# Fitting an antibody to the helix and loops of an ester cyclase

This site on a Bacteroidota ester cyclase asks a binder for two kinds of chemistry. A helix presents arginine and histidine, whose side chains are polar at the edges but have flat faces. Nearby loops offer small side chains and exposed backbone, where a binder must fit closely and replace the hydrogen bonds of any water it displaces.

Target sequence: MIQFITGFHRAFSNISVQIHEVIGEANKVSLRKTITATHTGAFMGKAPTGKKVEMNVIEIDVLKDGRITDHWSRNDFMQVVQTL

Starting antibody Fv: VH: EVQLQQSGPELVQPGASVKISCKTSGYNFTESVMHWVKQSHGKSLEWIGGIFVRSDKTSYKQSFKDKATLTVDKSSSTAYMELNSLTSEDSAVYYCATNNLDYWGQGTLVTVSA VL: DILLTQSPAILSVSPGERVSFSCRASQSIYDLLHWFQQRINGSPRLLIEYATELASGIPSRFSGSGSGTDFTLTINSVESEDIADYYCQQNKKDPYTFGSGTKLEIK

Predicted complex (target, then binder):
Amino acid sequence: MIQFITGFHRAFSNISVQIHEVIGEANKVSLRKTITATHTGAFMGKAPTGKKVEMNVIEIDVLKDGRITDHWSRNDFMQVVQTL
Amino acid sequence: EVQLQQSGPELVQPGASVKISCKTSGYNFTESVMHWVKQSHGKSLEWIGGIFVRSDKTSYKQSFKDKATLTVDKSSSTAYMELNSLTSEDSAVYYCATNNLDYWGQGTLVTVSA
Amino acid sequence: DILLTQSPAILSVSPGERVSFSCRASQSIYDLLHWFQQRINGSPRLLIEYATELASGIPSRFSGSGSGTDFTLTINSVESEDIADYYCQQNKKDPYTFGSGTKLEIK
Repeated sequence: MIQFITGFHRAFSNISVQIHEVIGEANKVSLRKTITATHTGAFMGKAPTGKKVEMNVIEIDVLKDGRITDHWSRNDFMQVVQTL
Repeated sequence: EVQLQQSGPELVQPGASVKISCKTSGYNFTESVMHWVKQSHGKSLEWIGGIFVRSDKTSYKQSFKDKATLTVDKSSSTAYMELNSLTSEDSAVYYCATNNLDYWGQGTLVTVSA
Repeated sequence: DILLTQSPAILSVSPGERVSFSCRASQSIYDLLHWFQQRINGSPRLLIEYATELASGIPSRFSGSGSGTDFTLTINSVESEDIADYYCQQNKKDPYTFGSGTKLEIK
């Protein structure tokens, strides 16, 4: 997880996050969000293209003592990579 | 060995245009980004913009959008920057630099005379 | 725009001394902070990329640390060839920006 996030920030600049829904129940929070960015660095064998990308994310986070202890998500990132 | 060779110094009149070249070798030019950086005498470095060589997509600092035009010639592995409507404030050394600014040209001095 | 504040403006040290350069970002830039050396009449030269990663061909006396907003470049034992200006630069967000630089002088 950390290596993917590091690789993403190095390959995509101008990252912007728009949160559409936040749903909480007990110690769990669900988010639906859109992440936009520019492909400015090498990523998964793709040379930088300068293309703007949009990734849609749904995630569930589990909280304990104000910290995220578990994370689950689904996104369309692989489809985004195919457009590069 | 990666090399970026820039065109020589320019002495120009106010209102003129200048086109600086940056000829490259020793790496995959087509799969790269070329950035351009301004350094006025005794001052820090200022990013002008960049061009993604394969796609020809450009990004510019807002203050340079009407001043600079970035282009490439893939067949000669050469990047260009054109500066228009020159004033004395444009007098500076201009650099080309690759990708994450890991290789730099030698710089091109542009002097705009009164 | 992301502002990079370098301090001090001038460092004056003796050969063999350890020296540290500070760079602070106006917002978190993760590890997207890079360090450059520029000798008199020379082009900038990449020293450290991604805050801590030593660039190819750079002597091991150079190191970088920090993340987020506070970053440090360190020369473990200064040599006379290290006389130069040092700049930090971020590429998290357009426009890419540089700090104002720190000049290293040898006594």

All structures and binding effects described here are computed, and none has been measured. HC and LC mark the antibody's heavy and light chains, each numbered sequentially. Every mutant is built on and compared with the reference, the best design up to that point.

## The light chain at the helix

At the start, LC D31 and LC E53 form salt bridges with target R10, and LC Y50 lies against it. LC Y30 rests on target H9, while LC L32 touches both helix residues.

With LC D31E+Y50E+E53Y, computed binding goes down sharply. The changes lengthen one acidic partner of target R10, remove the other and put a new acid in place of the tyrosine. The model cannot place this mutant reliably, but negative charge near the arginine appears insufficient in itself.

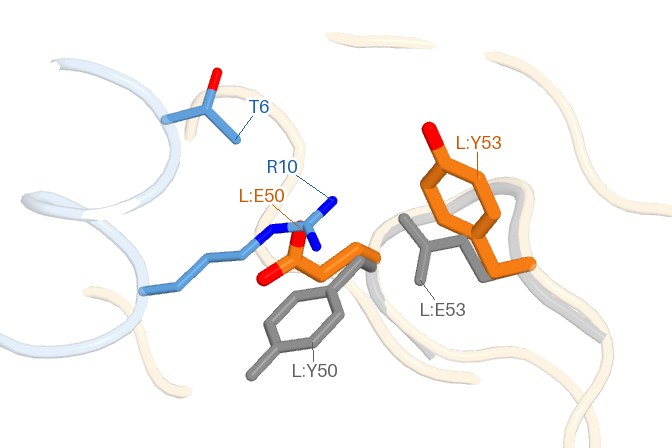
LC E53Y and LC Y50E are overlaid on the reference pose near target T6 and R10, with old side chains gray, new ones orange and target residues blue. Each close-up shows one of several predicted models, with close polar atoms joined by dashes; only those that persist from model to model count as bonds in the text.

HC K57T + LC Y50E+K92Q is also far less likely to bind, by the model. In the reference, HC K57 lies along target G50 and K51, and LC K92 makes a backbone-to-backbone hydrogen bond with target N14. The ring beside target R10 is removed again, but without a dependable structure the three effects cannot be separated.

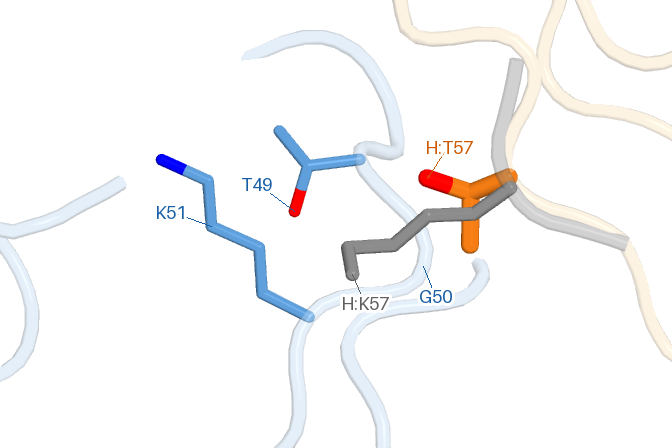
HC K57T is superimposed on the reference pose beside target T49, G50 and K51.

LC Y30R alone is predicted to weaken binding greatly. A flexible cation replaces the ring that rests on target H9. No trustworthy pose emerges, so the arginine's contacts are unknown.

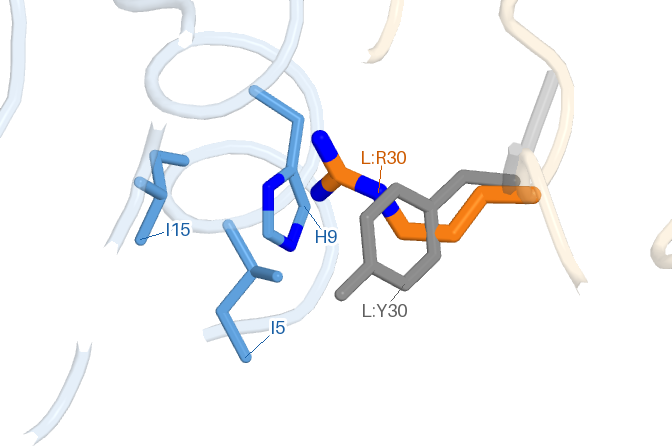
LC Y30R is laid onto the reference pose near target I5, H9 and I15.

## The heavy chain at the proline loop

Predicted affinity is higher for HC F52Y+K57N, which becomes the reference. The tyrosine covers target T40, P48, T49 and G50, as the phenylalanine does. The asparagine gives up target K51, stays against G50 and adds a hydrogen bond to the T49 backbone. A short amide plausibly suits exposed backbone better than a lysine placed beside another lysine, although neither change is tested alone.

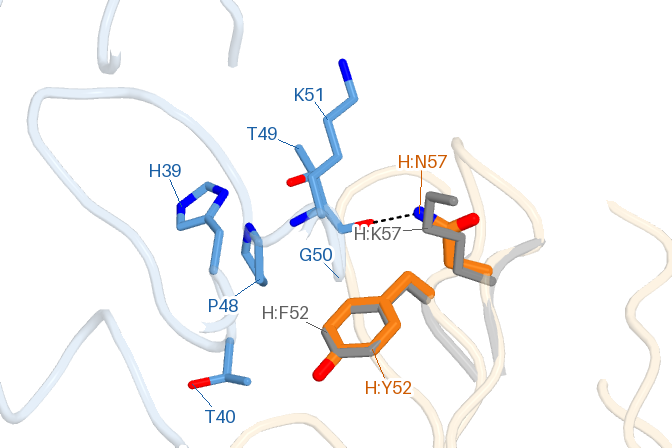
HC F52Y+K57N is shown with target H39, T40, P48, T49, G50 and K51.

## Aromatic side chains across the interface

LC Y50T sends computed binding far down. The tyrosine lies against target R10, whereas threonine only grazes it. An aromatic face can stack with arginine's flat, charged guanidinium group, and a small polar side chain probably offers little in its place.

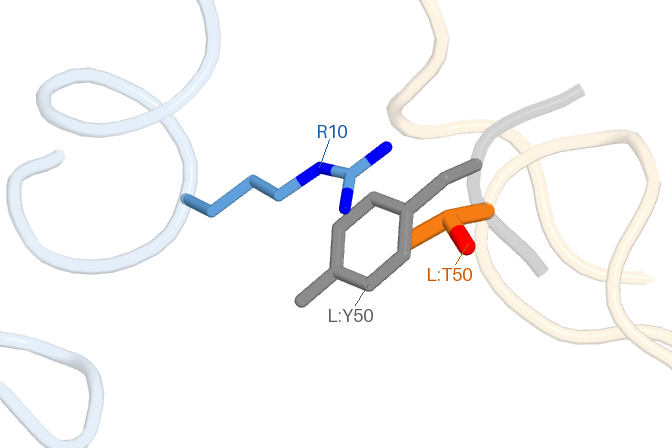
LC Y50T is shown beside target R10.

HC E31L+Y52W + LC Y30R leaves predicted affinity about the same, and the reference stays. The leucine keeps the contact with target A47, and the arginine keeps that with target H9. The tryptophan covers the same patch as tyrosine and hydrogen-bonds to the target T40 backbone. Nearby, HC R54 gains a hydrogen bond to the target A47 backbone, and HC S55 settles against target T49. These extra contacts bring no net benefit, perhaps because gains and costs cancel.

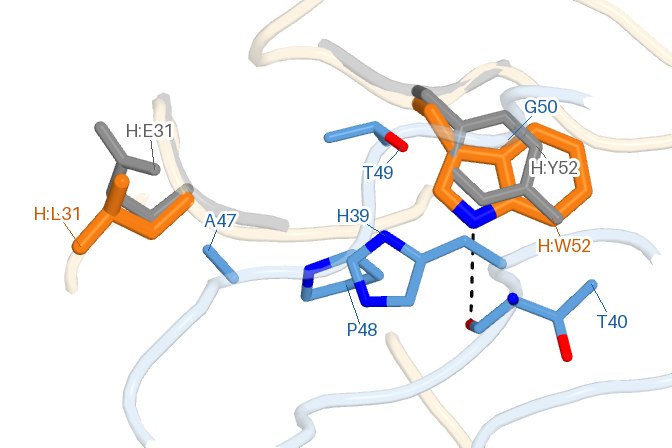
HC Y52W and HC E31L appear with target H39, T40 and A47 through G50.

LC Y50L is less likely to bind, by the model, though the drop is smaller than with threonine. Leucine still lies against target R10, suggesting that nonpolar bulk supplies part of what the ring provides.

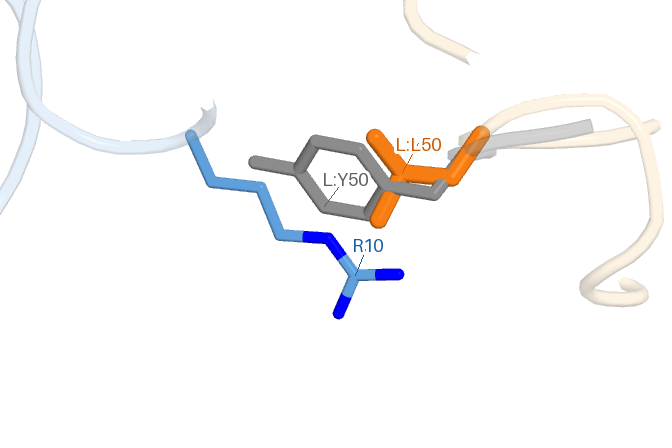
LC Y50L is drawn next to target R10.

With LC Y30F, computed binding is essentially unchanged, and the change is not kept. Either ring rests on target H9, so the tyrosine hydroxyl seems to contribute little.

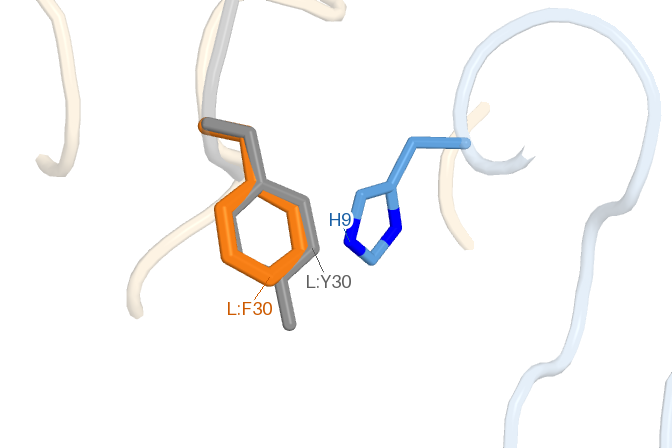
LC Y30F is shown with target H9.

## Light-chain acids and their neighbours

LC Y50I+E53A is predicted to weaken binding severely. Isoleucine stays in contact with target R10, but alanine loses the salt bridge to it, and a new hydrogen bond from LC D94 to target N14 does not compensate. Comparison with LC Y50L suggests that the lost charge matters, although isoleucine's different shape could also contribute.

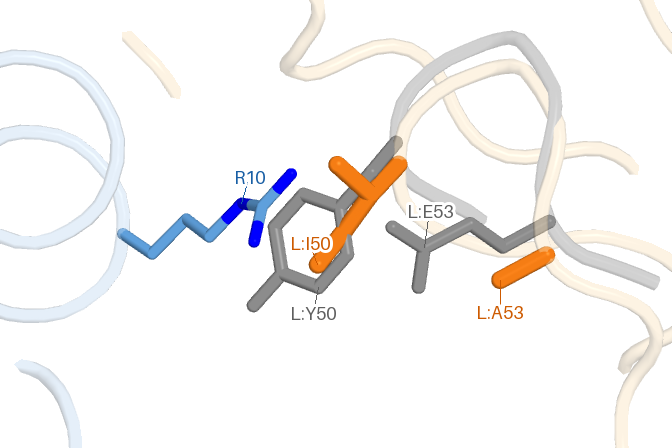
LC Y50I+E53A is shown around target R10.

LC D94E is predicted to strengthen binding and joins the reference. Like aspartate, glutamate touches target N14 and hydrogen-bonds to it through the antibody backbone, but its side chain now makes a hydrogen bond as well. The extra methylene probably brings the carboxylate within reach of the asparagine. LC Y96 also gains a hydrogen bond to target S13.

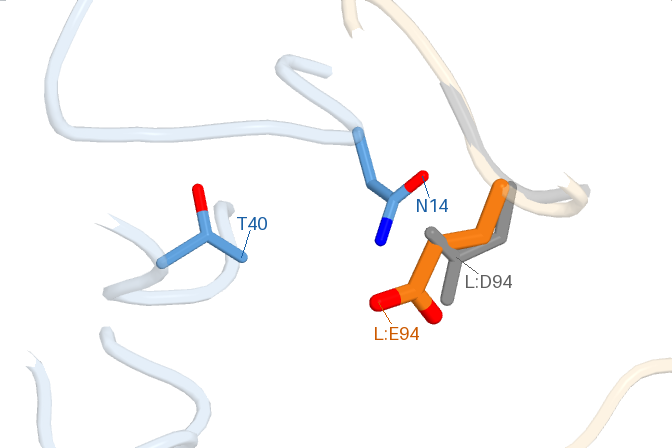
LC D94E appears with target N14 and T40.

For LC Y30W+Y50R+E53N, predicted affinity is much lower. The mutant enlarges the ring at target H9, removes an acidic partner of target R10 and puts a positive charge beside that arginine. Repulsion is a reasonable guess, but there is no reliable pose to check it against.

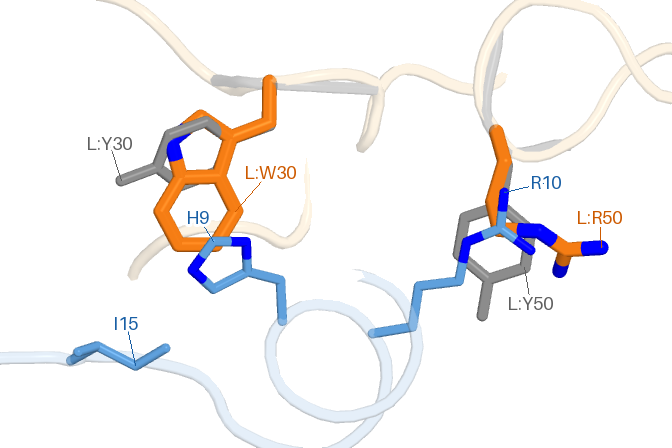
LC Y50R and LC Y30W are overlaid on the reference pose near target H9, R10 and I15.

## Contacts along the loops

Computed binding goes down steeply with HC N57F + LC L32Q+Y96V. Phenylalanine and valine cannot make the side-chain hydrogen bonds that the reference forms with target T49 and S13, respectively. Glutamine puts a polar group where leucine meets target H9 and R10. The model finds no convincing arrangement, and any of these changes could be responsible.

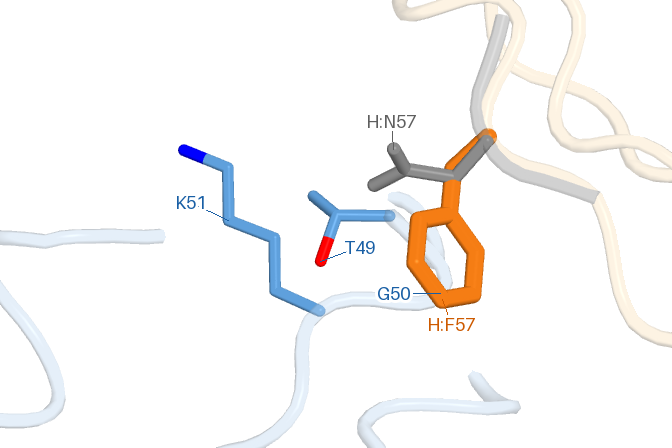
HC N57F is superimposed on the reference pose beside target T49, G50 and K51.

HC Y52I makes the antibody much less likely to bind, by the model. Isoleucine still meets target P48, T49 and G50 but no longer reaches T40, and LC E94 loses its side-chain hydrogen bond to target N14. Phenylalanine, tyrosine and tryptophan all span the whole patch, so a broad ring may help seat both chains.

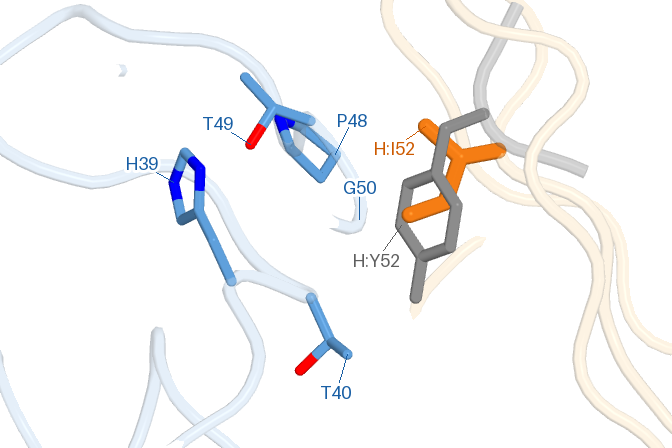
HC Y52I is shown with target H39, T40, P48, T49 and G50.

## The helix and the edges of the site

HC R54V + LC Y30R+A55E has higher predicted affinity, and all three changes enter the reference. The valine just brushes target A47 and P48, replacing an arginine with no persistent contact. LC R30 rests on target H9 as the tyrosine does, and LC position 55 has no stable target contact before or after.

These contacts do not explain the gain. LC Y30R has now appeared in a large loss, a tie and an improvement, so its effect may depend on the surrounding sequence.

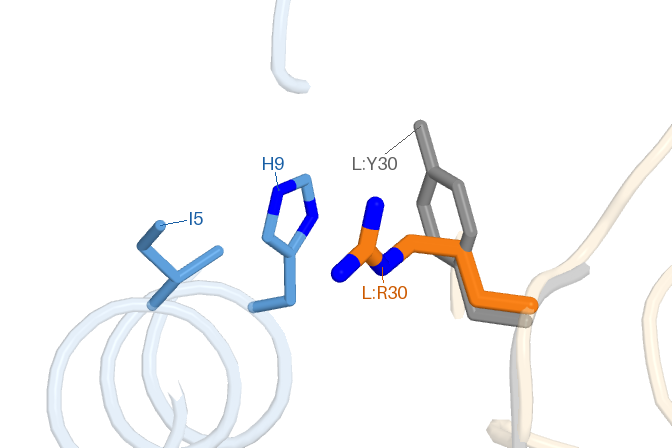
LC Y30R is drawn with target I5 and H9.

LC Y50V+Y96N lowers predicted affinity. Valine keeps contact with target R10 but lacks an aromatic face, while asparagine loses the hydrogen bond to target S13. Either loss could account for the decline.

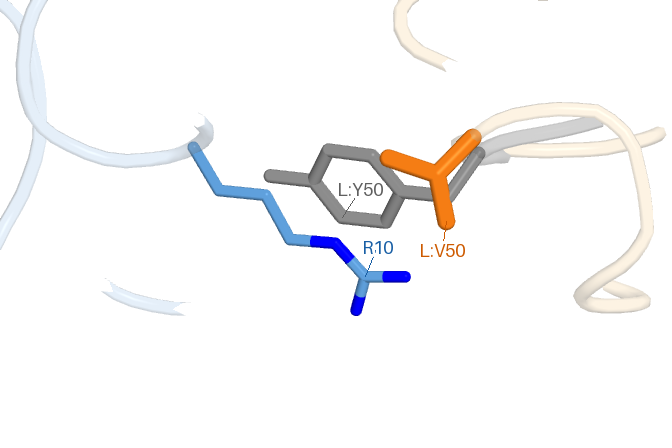
LC Y50V is shown beside target R10.

LC D31Y+Y50Q+K92S is predicted to weaken binding greatly. Glutamine still touches target R10, and serine preserves the backbone hydrogen bond with target N14. However, the salt bridge from LC D31 disappears, the new tyrosine finds no lasting contact, and LC L32 comes away from target H9 and R10. Together, the changes seem to loosen the fit around the helix.

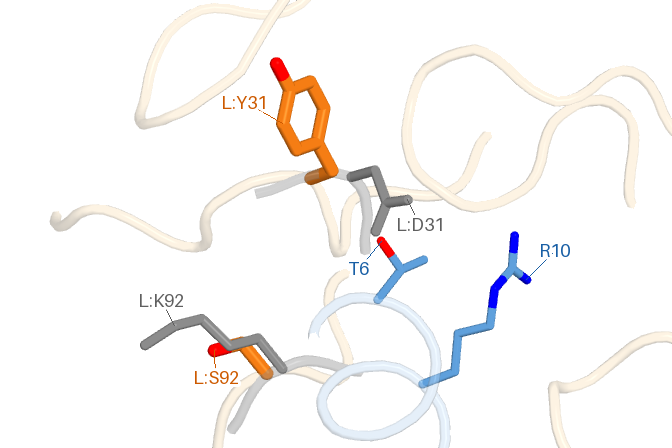
LC K92S and LC D31Y appear with target T6 and R10.

## What the site asks of a binder

The best design carries HC F52Y+R54V+K57N + LC Y30R+A55E+D94E. Its predicted affinity is far higher than that of the starting antibody, and its interface is modelled with confidence.

Final sequence: VH: EVQLQQSGPELVQPGASVKISCKTSGYNFTESVMHWVKQSHGKSLEWIGGIYVVSDNTSYKQSFKDKATLTVDKSSSTAYMELNSLTSEDSAVYYCATNNLDYWGQGTLVTVSA VL: DILLTQSPAILSVSPGERVSFSCRASQSIRDLLHWFQQRINGSPRLLIEYATELESGIPSRFSGSGSGTDFTLTINSVESEDIADYYCQQNKKEPYTFGSGTKLEIK

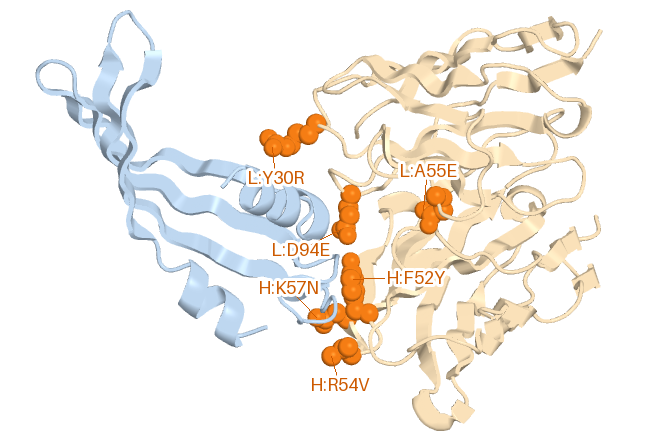
The final complex is shown with the target pale blue, the antibody pale orange and side chains that differ from the start as orange spheres.

At the helix, the predictions favor surrounding target R10 with the ring of LC Y50, the acids LC D31 and LC E53, and nonpolar LC L32. The evidence is firmest for the tyrosine, since the others change only in combinations. Beside target H9, LC position 30 accepts tyrosine or phenylalanine, and arginine only in some sequence contexts.

At the loops, the predictions favor an aromatic side chain at HC position 52, broad enough to span target T40 and P48 through G50. Small polar side chains at HC positions 55 and 57 accompany it and bond to the target T49 backbone. Glutamate is preferred over aspartate at LC position 94, facing target N14, while LC Y96 and the backbone of LC N91 hydrogen-bond to target S13.

By the model, the changes to avoid are replacing the rings at LC position 50 or HC position 52 with nonaromatic side chains, and combinations that strip target R10 of its acidic partners or the loops of their hydrogen bonds.